# What Does This Nuclease-Family Surface Ask of a Small Helical Binder?

What are we trying to hold on to? The target is a PD-(D/E)XK nuclease domain-containing protein from Kyanoviridae, and the sequence here may be one domain of it. Proteins of this fold typically cut DNA or RNA.

The target sequence: MATHASRNTDQTGKHFEYFCEHLLSLCGHNVDEQVNVGLRPTGGAHNTDLIVDEEIIISLKYQDVAGTAEEKIPYEQMCLQHACETYGYKKAYILLAGPGWKHDDSYREGVFSQWMNTPDVVVINFDEFLDTFDLWNCFLSEVM

And what does the holding? A minibinder of 64 residues, built from helices.

The starting binder sequence: SLSPREKFFIRYIIYLRKELKEAEEKGDEKEKEDVEALLEELKEMAPDVAEEEEEIEEAEEEEQ

Predicted starting complex, target first:
Amino acid sequence: MATHASRNTDQTGKHFEYFCEHLLSLCGHNVDEQVNVGLRPTGGAHNTDLIVDEEIIISLKYQDVAGTAEEKIPYEQMCLQHACETYGYKKAYILLAGPGWKHDDSYREGVFSQWMNTPDVVVINFDEFLDTFDLWNCFLSEVM
Amino acid sequence: SLSPREKFFIRYIIYLRKELKEAEEKGDEKEKEDVEALLEELKEMAPDVAEEEEEIEEAEEEEQ
């Protein structure tokens, strides 16, 4: 069977999701993918990318080019805060990846949080993801 | 001198190449495809590190 068919999918978000899941799992975390956590505040189903250790939500946002997803950040912040308060998750992260984010610094510094009450939601980049889950050093003793 | 980020990605690449070789030896096509996808993502996130590791590996093989 031809593996070349997989290169036709520019579904970089799916590959990035698998990459993040694999890294977390390799480093000892329990990870669930594509989890329905319940309802959004508006009543629609809230599907999330990763649940870590049954208590932390990670929403993955990958963008190669600017301008397609910026407006979704504050919306997801509100929905994730609602999920934390309603369904008992302790923390949620929005992980921004890819070169297309124009205002990455502002989101990570909490520009929307000053206008919204989302204390349990943090916007992070990949280096902060490694810090948050203590992934920098997981390979020193357990992989090698 | 390598930064902590560079060291992290180099170790991860080495791990994944070992996993790929094991998958090929077992004939496990699904695992092979999964590992190849991970290596592809690493090349997109750290292209300089991926290129450097390939050059080091080639140099080591030529020592024979």

Where do they meet? On the target, helices supply T12, H15, F16, Y18, F19, H22, L23, L26, F126, D127, L130 and D131, while loops supply L135, W136, F139 and L140. So the surface is largely greasy and aromatic, with histidines on one side and two acids, D127 and D131, on another. The binder lays two helices against it. Helix 1 brings R5, F8, F9, R11, Y12 and Y15; helix 2 brings D34, L38, E41, L42 and M45.

How do we know whether a mutation helps? We only have modelled complexes and a judgement of how good their interfaces look, so structures and outcomes alike are computed, not measured. Each design changes the incumbent, the best design so far, and replaces it only if it is predicted to do better.

## K18R

Could K18R, on helix 1, cost the binder some of its predicted grip on the target? No, the grip stays about as before, and the incumbent stays too. K18 has no steady contact with the target, and neither does R18. Swapping one positive side chain for another away from the interface probably changes little.

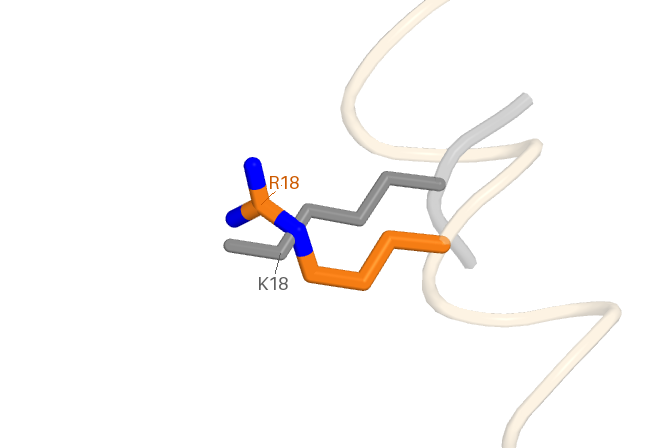
Close-up of K18R, with the old side chain in gray and the new one in orange; no target residue, which would be blue, is close enough to be drawn. The close-ups each come from a single predicted structure, whose polar contacts are dashed; the text counts only contacts that most of the models share.

## Y15H

Would you expect Y15H, also on helix 1, to weaken or strengthen the modelled grip? Neither: it is essentially unchanged, and the incumbent remains. Y15 rests against the target's L26. H15 keeps that contact and adds F139 and E142, with a hydrogen bond to E142. Why don't the extra contacts pay? The model doesn't say; perhaps they only make up for the lost bulk of tyrosine.

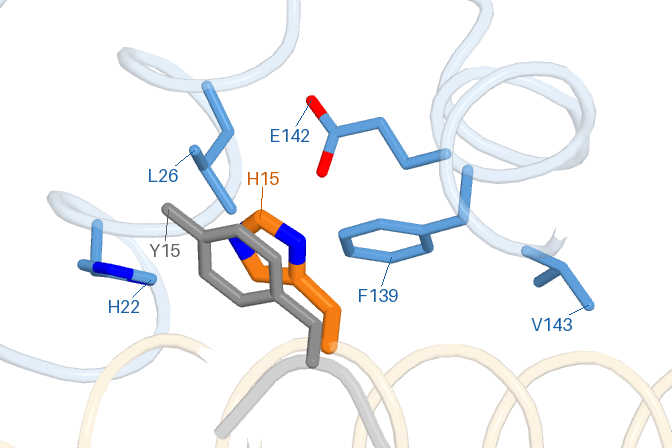
Close-up of Y15H with the target's H22, L26, F139, E142 and V143.

## F8T/L16F

So if we introduce F8T and L16F together on helix 1, does predicted binding go down? Yes, it drops, and the pair is not kept. F8 sits among the target's L23, L130, W136 and F139, whereas L16 only grazes H22. The model finds no placement it trusts for the new side chains. Threonine is smaller and more polar than phenylalanine, which likely suits this greasy pocket poorly, though the pair leaves L16F's share unknown.

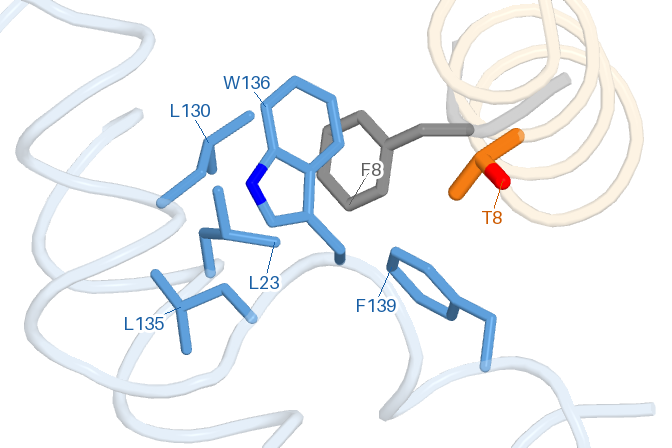
Close-up of F8T, laid onto the earlier design's pose, with the target's L23, L130, L135, W136 and F139.

## R5N

True or false: R5N, near the start of helix 1, would boost the binder's predicted affinity? False; affinity goes down, and R5 stays. In the incumbent, R5 forms a salt bridge with the target's D127 and lies against W136. Asparagine is shorter and carries no charge, so it cannot replace that salt bridge, which is the likely reason for the loss. The variant's own pose is uncertain.

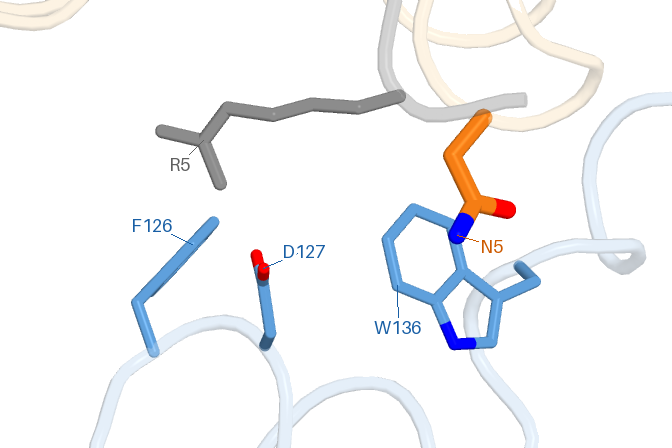
Close-up of R5N, laid onto the earlier design's pose, with the target's F126, D127 and W136.

## E52I

Could E52I, on helix 3, loosen the expected grip? No, it holds about level, and the incumbent is unchanged. E52 has no steady contact with the target, and I52 is not placed with confidence. A position this far from the interface probably has little direct say in binding.

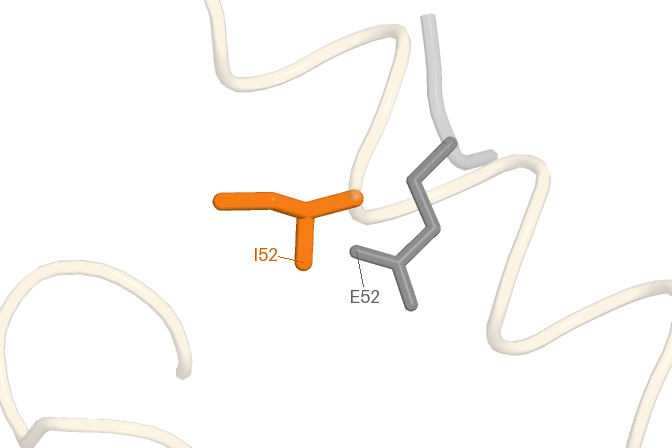
Close-up of E52I, with no target residue close enough to be drawn.

## L38E

Does L38E, on helix 2, weaken or strengthen the modelled grip? It weakens it, so L38 is retained. That leucine nestles against the target's Y18, F19 and H22. Glutamate puts a negative charge where a greasy side chain had been, and this probably costs more than it returns. No reliable pose emerges for E38.

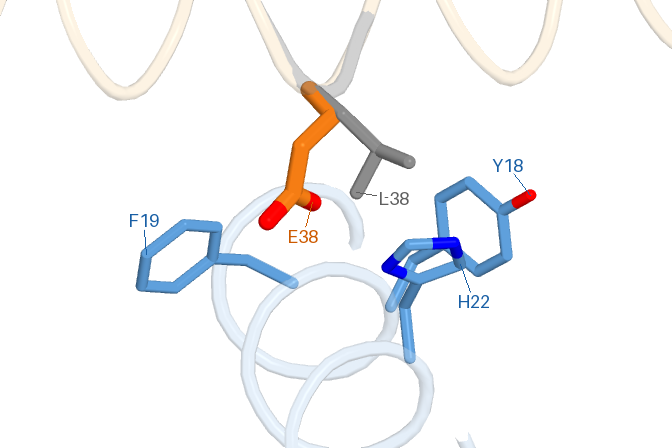
Close-up of L38E, laid onto the earlier design's pose, with the target's Y18, F19 and H22.

## P4R

If P4R goes in at the start of helix 1, does predicted binding fall? No, it rises, and this design becomes the incumbent. P4 makes only slight contact with the target's W136. R4 forms a salt bridge with D131 and lies along W136 and L140. Elsewhere, F8 reaches L140 and R11 gains a hydrogen bond to the backbone of F139. The likeliest reason for the gain is a positive charge meeting a negative one.

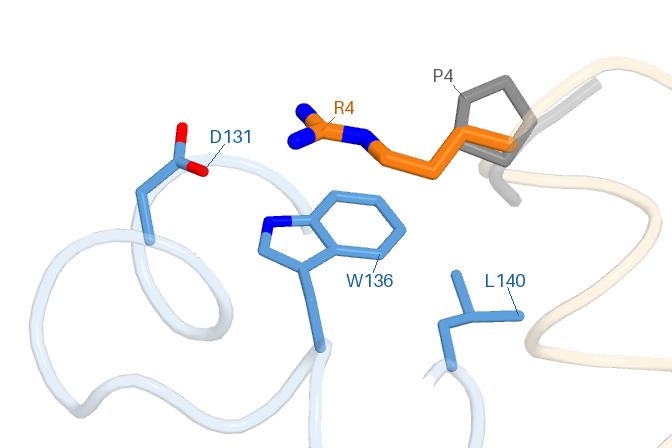
Close-up of P4R with the target's D131, W136 and L140.

## F9L/D34E/E41A/E44R

True or false: F9L on helix 1, with D34E, E41A and E44R on helix 2, would boost predicted affinity? False; it falls, and R4 goes forward without these four. L9 still meets the target's F126, but E34 has only a faint contact with Y18 where D34 had a firm one. A41 trades F16 and F19 for H15. R44 does gain a hydrogen bond to T12, yet M45 loses F126, and F8 and R11 lose the contacts that came with R4. The smaller side chains at 9 and 41 may leave greasy surface less well covered, but four mutations at once hide which one matters.

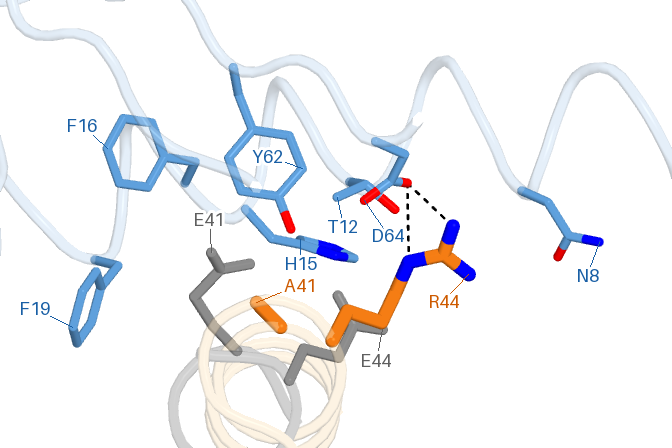
Close-up of E44R and E41A with the target's N8, T12, H15, F16, F19, Y62 and D64.

## R4V/K7Y/L38V/E41Y

Could R4V and K7Y on helix 1, plus L38V and E41Y on helix 2, cost the binder some modelled grip? Yes, a great deal, and the incumbent stands. R4V removes the charge that pairs with the target's D131, and L38V trims the side chain that meets Y18, F19 and H22. K7 was only brushing L140, while E41 was touching F16 and F19. The lost salt bridge is a plausible contributor, but the group can't be untangled, and none of the new side chains is confidently placed.

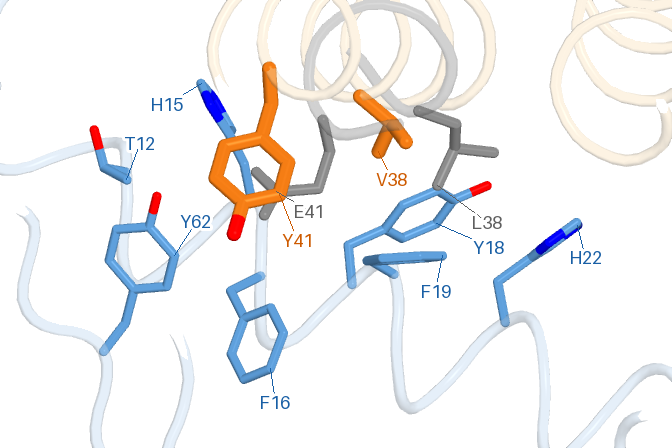
Close-up of E41Y and L38V with the target's T12, H15, F16, Y18, F19, H22 and Y62.

## R5L/F9L/E19K/E52L

What of R5L, F9L and E19K on helix 1 with E52L on helix 3: weaker or stronger, by prediction? Much weaker, and all four are set aside. R5 is the partner of the target's D127, and F9 sits on F126. E19 and E52 have no steady contacts to lose. Leucine at 5 has no charge to offer D127, which probably hurts, though the model trusts no pose here and the blame can't be divided.

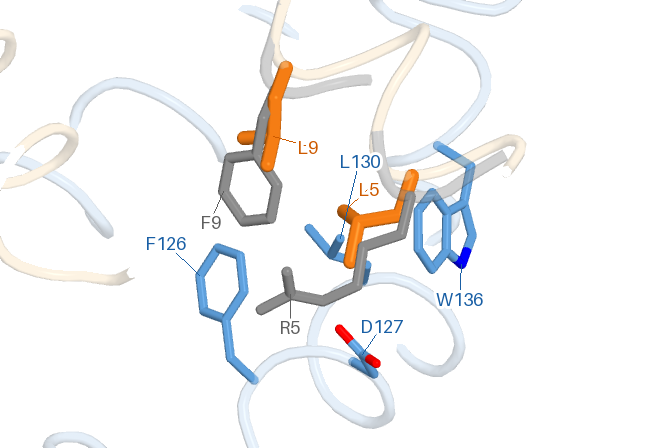
Close-up of R5L and F9L, laid onto the earlier design's pose, with the target's F126, D127, L130 and W136.

## E41H

And E41H alone, on helix 2: does expected binding go down? Yes, it drops, and E41 stays. The glutamate touches the target's F16 and F19; H41 turns up against T12 and H15 instead. Y15 gains E142, while F8 loses L140 and R11 loses its hydrogen bond to the F139 backbone. Giving up two aromatic neighbours for more polar ones may explain the fall.

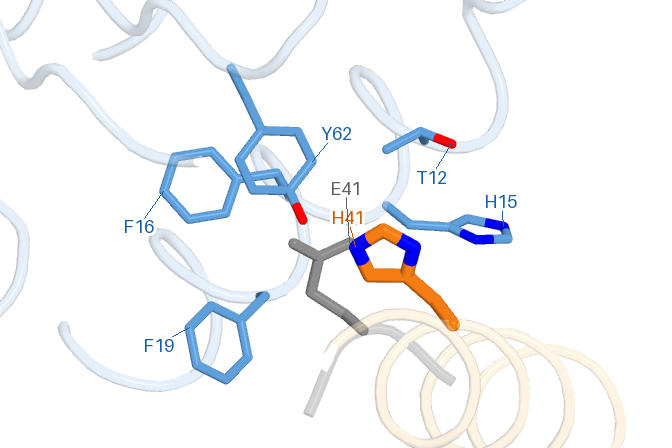
Close-up of E41H with the target's T12, H15, F16, F19 and Y62.

## R4P/R11L/Y12M/M45E

True or false: R4P, R11L and Y12M on helix 1, with M45E on helix 2, would raise predicted affinity? False; it falls steeply, and the incumbent survives. R4 pairs with the target's D131, and R11 touches F139 and L140. Y12 meets F19, H22, L23 and F139 and hydrogen-bonds to H22, while M45 covers F16, F19 and F126. M45E alone would set a charge among aromatics, a probable penalty, but the four can't be separated, and none settles into a trusted pose.

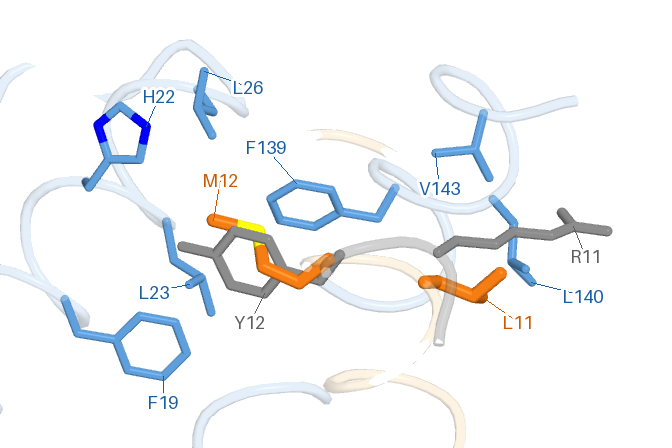
Close-up of Y12M and R11L with the target's F19, H22, L23, L26, F139, L140 and V143.

## A37I

Could A37I, on helix 2, cost the binder some of its computed grip? No, the grip tightens, and I37 joins R4 in the new incumbent. A37 touches the target's H15; I37 touches H15 and Y18. F8 gains F126 but loses L140, and R11 loses its hydrogen bond to the F139 backbone, so those two contacts are evidently not essential to a better prediction. The larger greasy side chain probably covers more of the target.

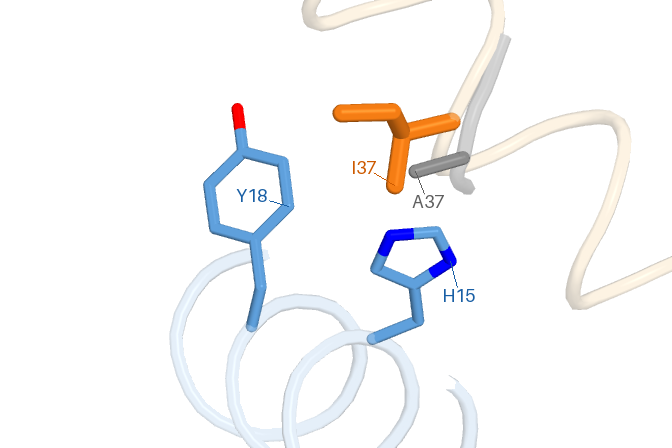
Close-up of A37I with the target's H15 and Y18.

## D34L/I37T

Do D34L and I37T, both on helix 2, weaken or strengthen the predicted grip? They weaken it, and D34 and I37 remain. D34 had rested on the target's Y18, but L34 finds no steady contact. T37 keeps H15 and loses Y18. Threonine is smaller and more polar than isoleucine, which may be part of the story; the two changes are not separated.

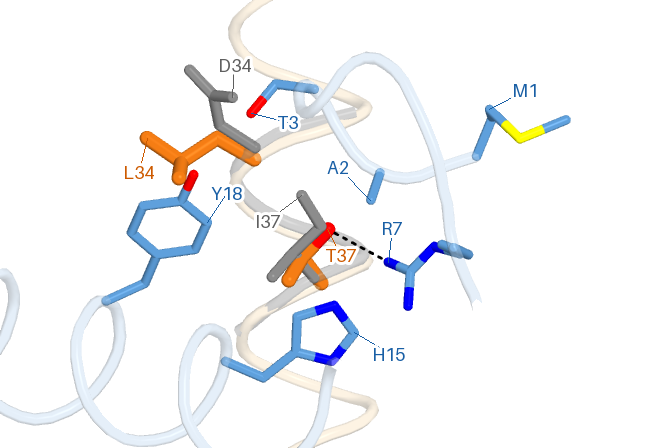
Close-up of I37T and D34L with the target's M1, A2, T3, R7, H15 and Y18.

## I10L/E52L

Suppose I10L on helix 1 comes with E52L on helix 3: does modelled binding drop? No, it goes up, and both leucines enter the incumbent. Yet neither position has a steady contact with the target, before or after. The contacts don't explain the gain. It may come from the binder's own packing, but that is a guess.

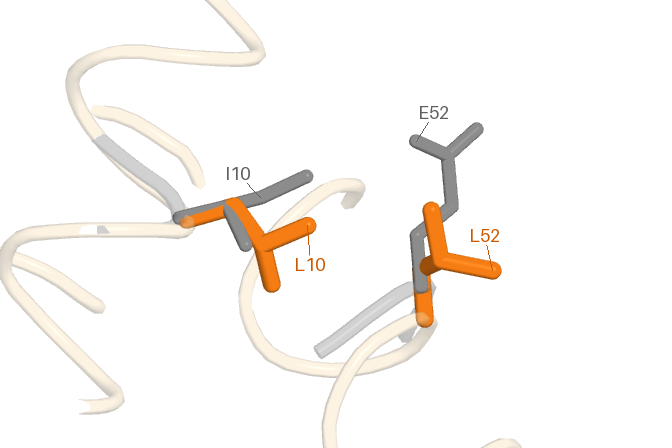
Close-up of I10L and E52L, with no target residue close enough to be drawn.

## K18R, on the new incumbent

True or false: with the incumbent changed, K18R now boosts predicted affinity? False; affinity stays about level, and K18 is kept. R18 just reaches the target's V143 and M144, where K18 had no steady contact. So slight a touch probably adds little.

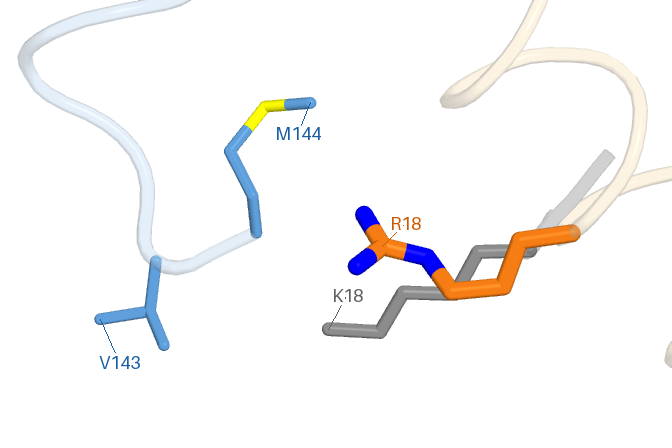
Close-up of K18R with the target's V143 and M144.

## R4P

Could R4P, taken alone, cost the binder some expected grip? Yes, the grip loosens, and R4 stays. The arginine's salt bridge with the target's D131 disappears, and P4 has only a marginal contact with W136. Proline has no charge to offer D131, so this reversal agrees with the earlier gain from P4R.

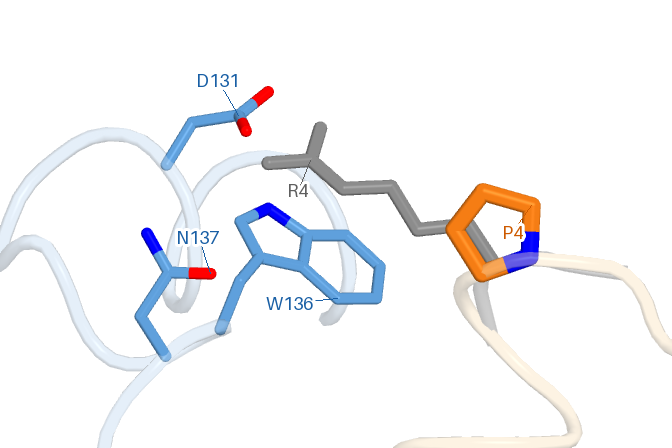
Close-up of R4P with the target's D131, W136 and N137.

## I13A/K18R/E44K/D48G

Finally, do I13A and K18R on helix 1, E44K on helix 2 and D48G on helix 3 weaken or strengthen the modelled grip? They strengthen it, and all four are carried forward. K44 makes faint contact with the target's T12, and the other three make no steady contact. F9, itself unchanged, gains F19. That added aromatic contact may help, but the contacts don't show which mutation earns the gain.

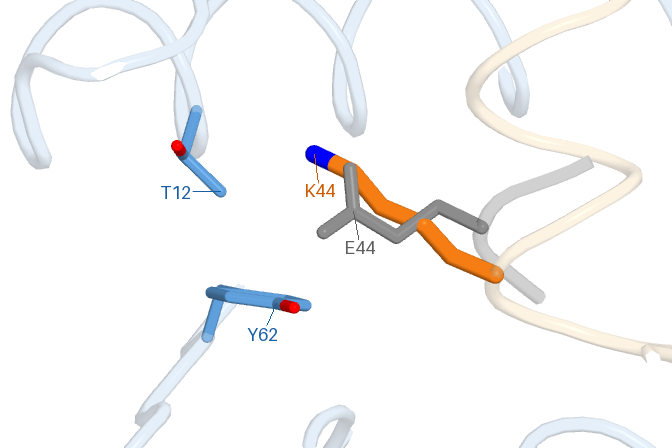
Close-up of E44K with the target's T12 and Y62.

## The design that stands at the end

Which design is best overall? This last one, predicted to be far better than the start. It carries P4R, I10L, I13A, K18R, A37I, E44K, D48G and E52L.

The final binder sequence: SLSRREKFFLRYAIYLRRELKEAEEKGDEKEKEDVEILLEELKKMAPGVAELEEEIEEAEEEEQ

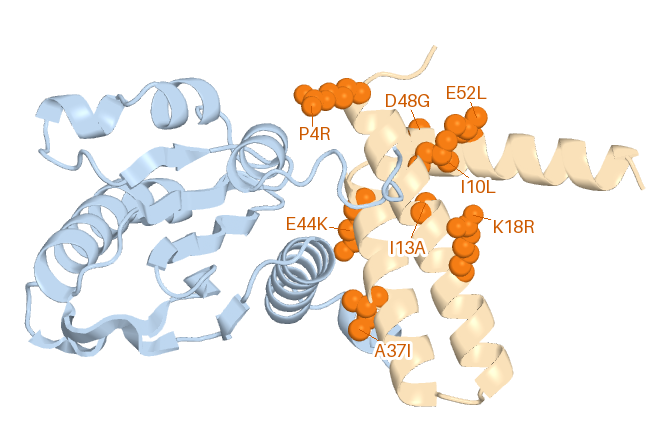
The whole final complex, with the target in pale blue, the binder in pale orange and the side chains that differ from the start as orange spheres.

## What this target wants from a binder

What do the predictions favor? First, positive charge at the start of helix 1. R4 faces the target's D131 and R5 faces D127; each was worse when replaced alone, by proline and asparagine respectively, so neutral side chains there are best avoided.

Next, greasy and aromatic side chains along the middle. F8 sits among L23, L130, W136 and F139, F9 against F19 and F126, and Y12 against F19, H22, L23 and F139. Changes at all three appear only in losing groups, so the case for keeping them is reasonable but not isolated. The same caution covers R11 and M45. Y15 is more forgiving, since histidine does about as well.

And helix 2? L38 should stay greasy: glutamate there is predicted to hurt. Isoleucine at 37 beats alanine, while threonine lost only in company. E41 is preferred to histidine, and alanine and tyrosine fared badly only within groups. D34 is best left alone, though neither of its replacements was tried singly.

What about positions away from the interface? K18R alone changes little, as does E52I, yet groups containing changes at such positions twice improved the prediction. They deserve testing, one at a time where possible, because the contacts alone don't say why they help.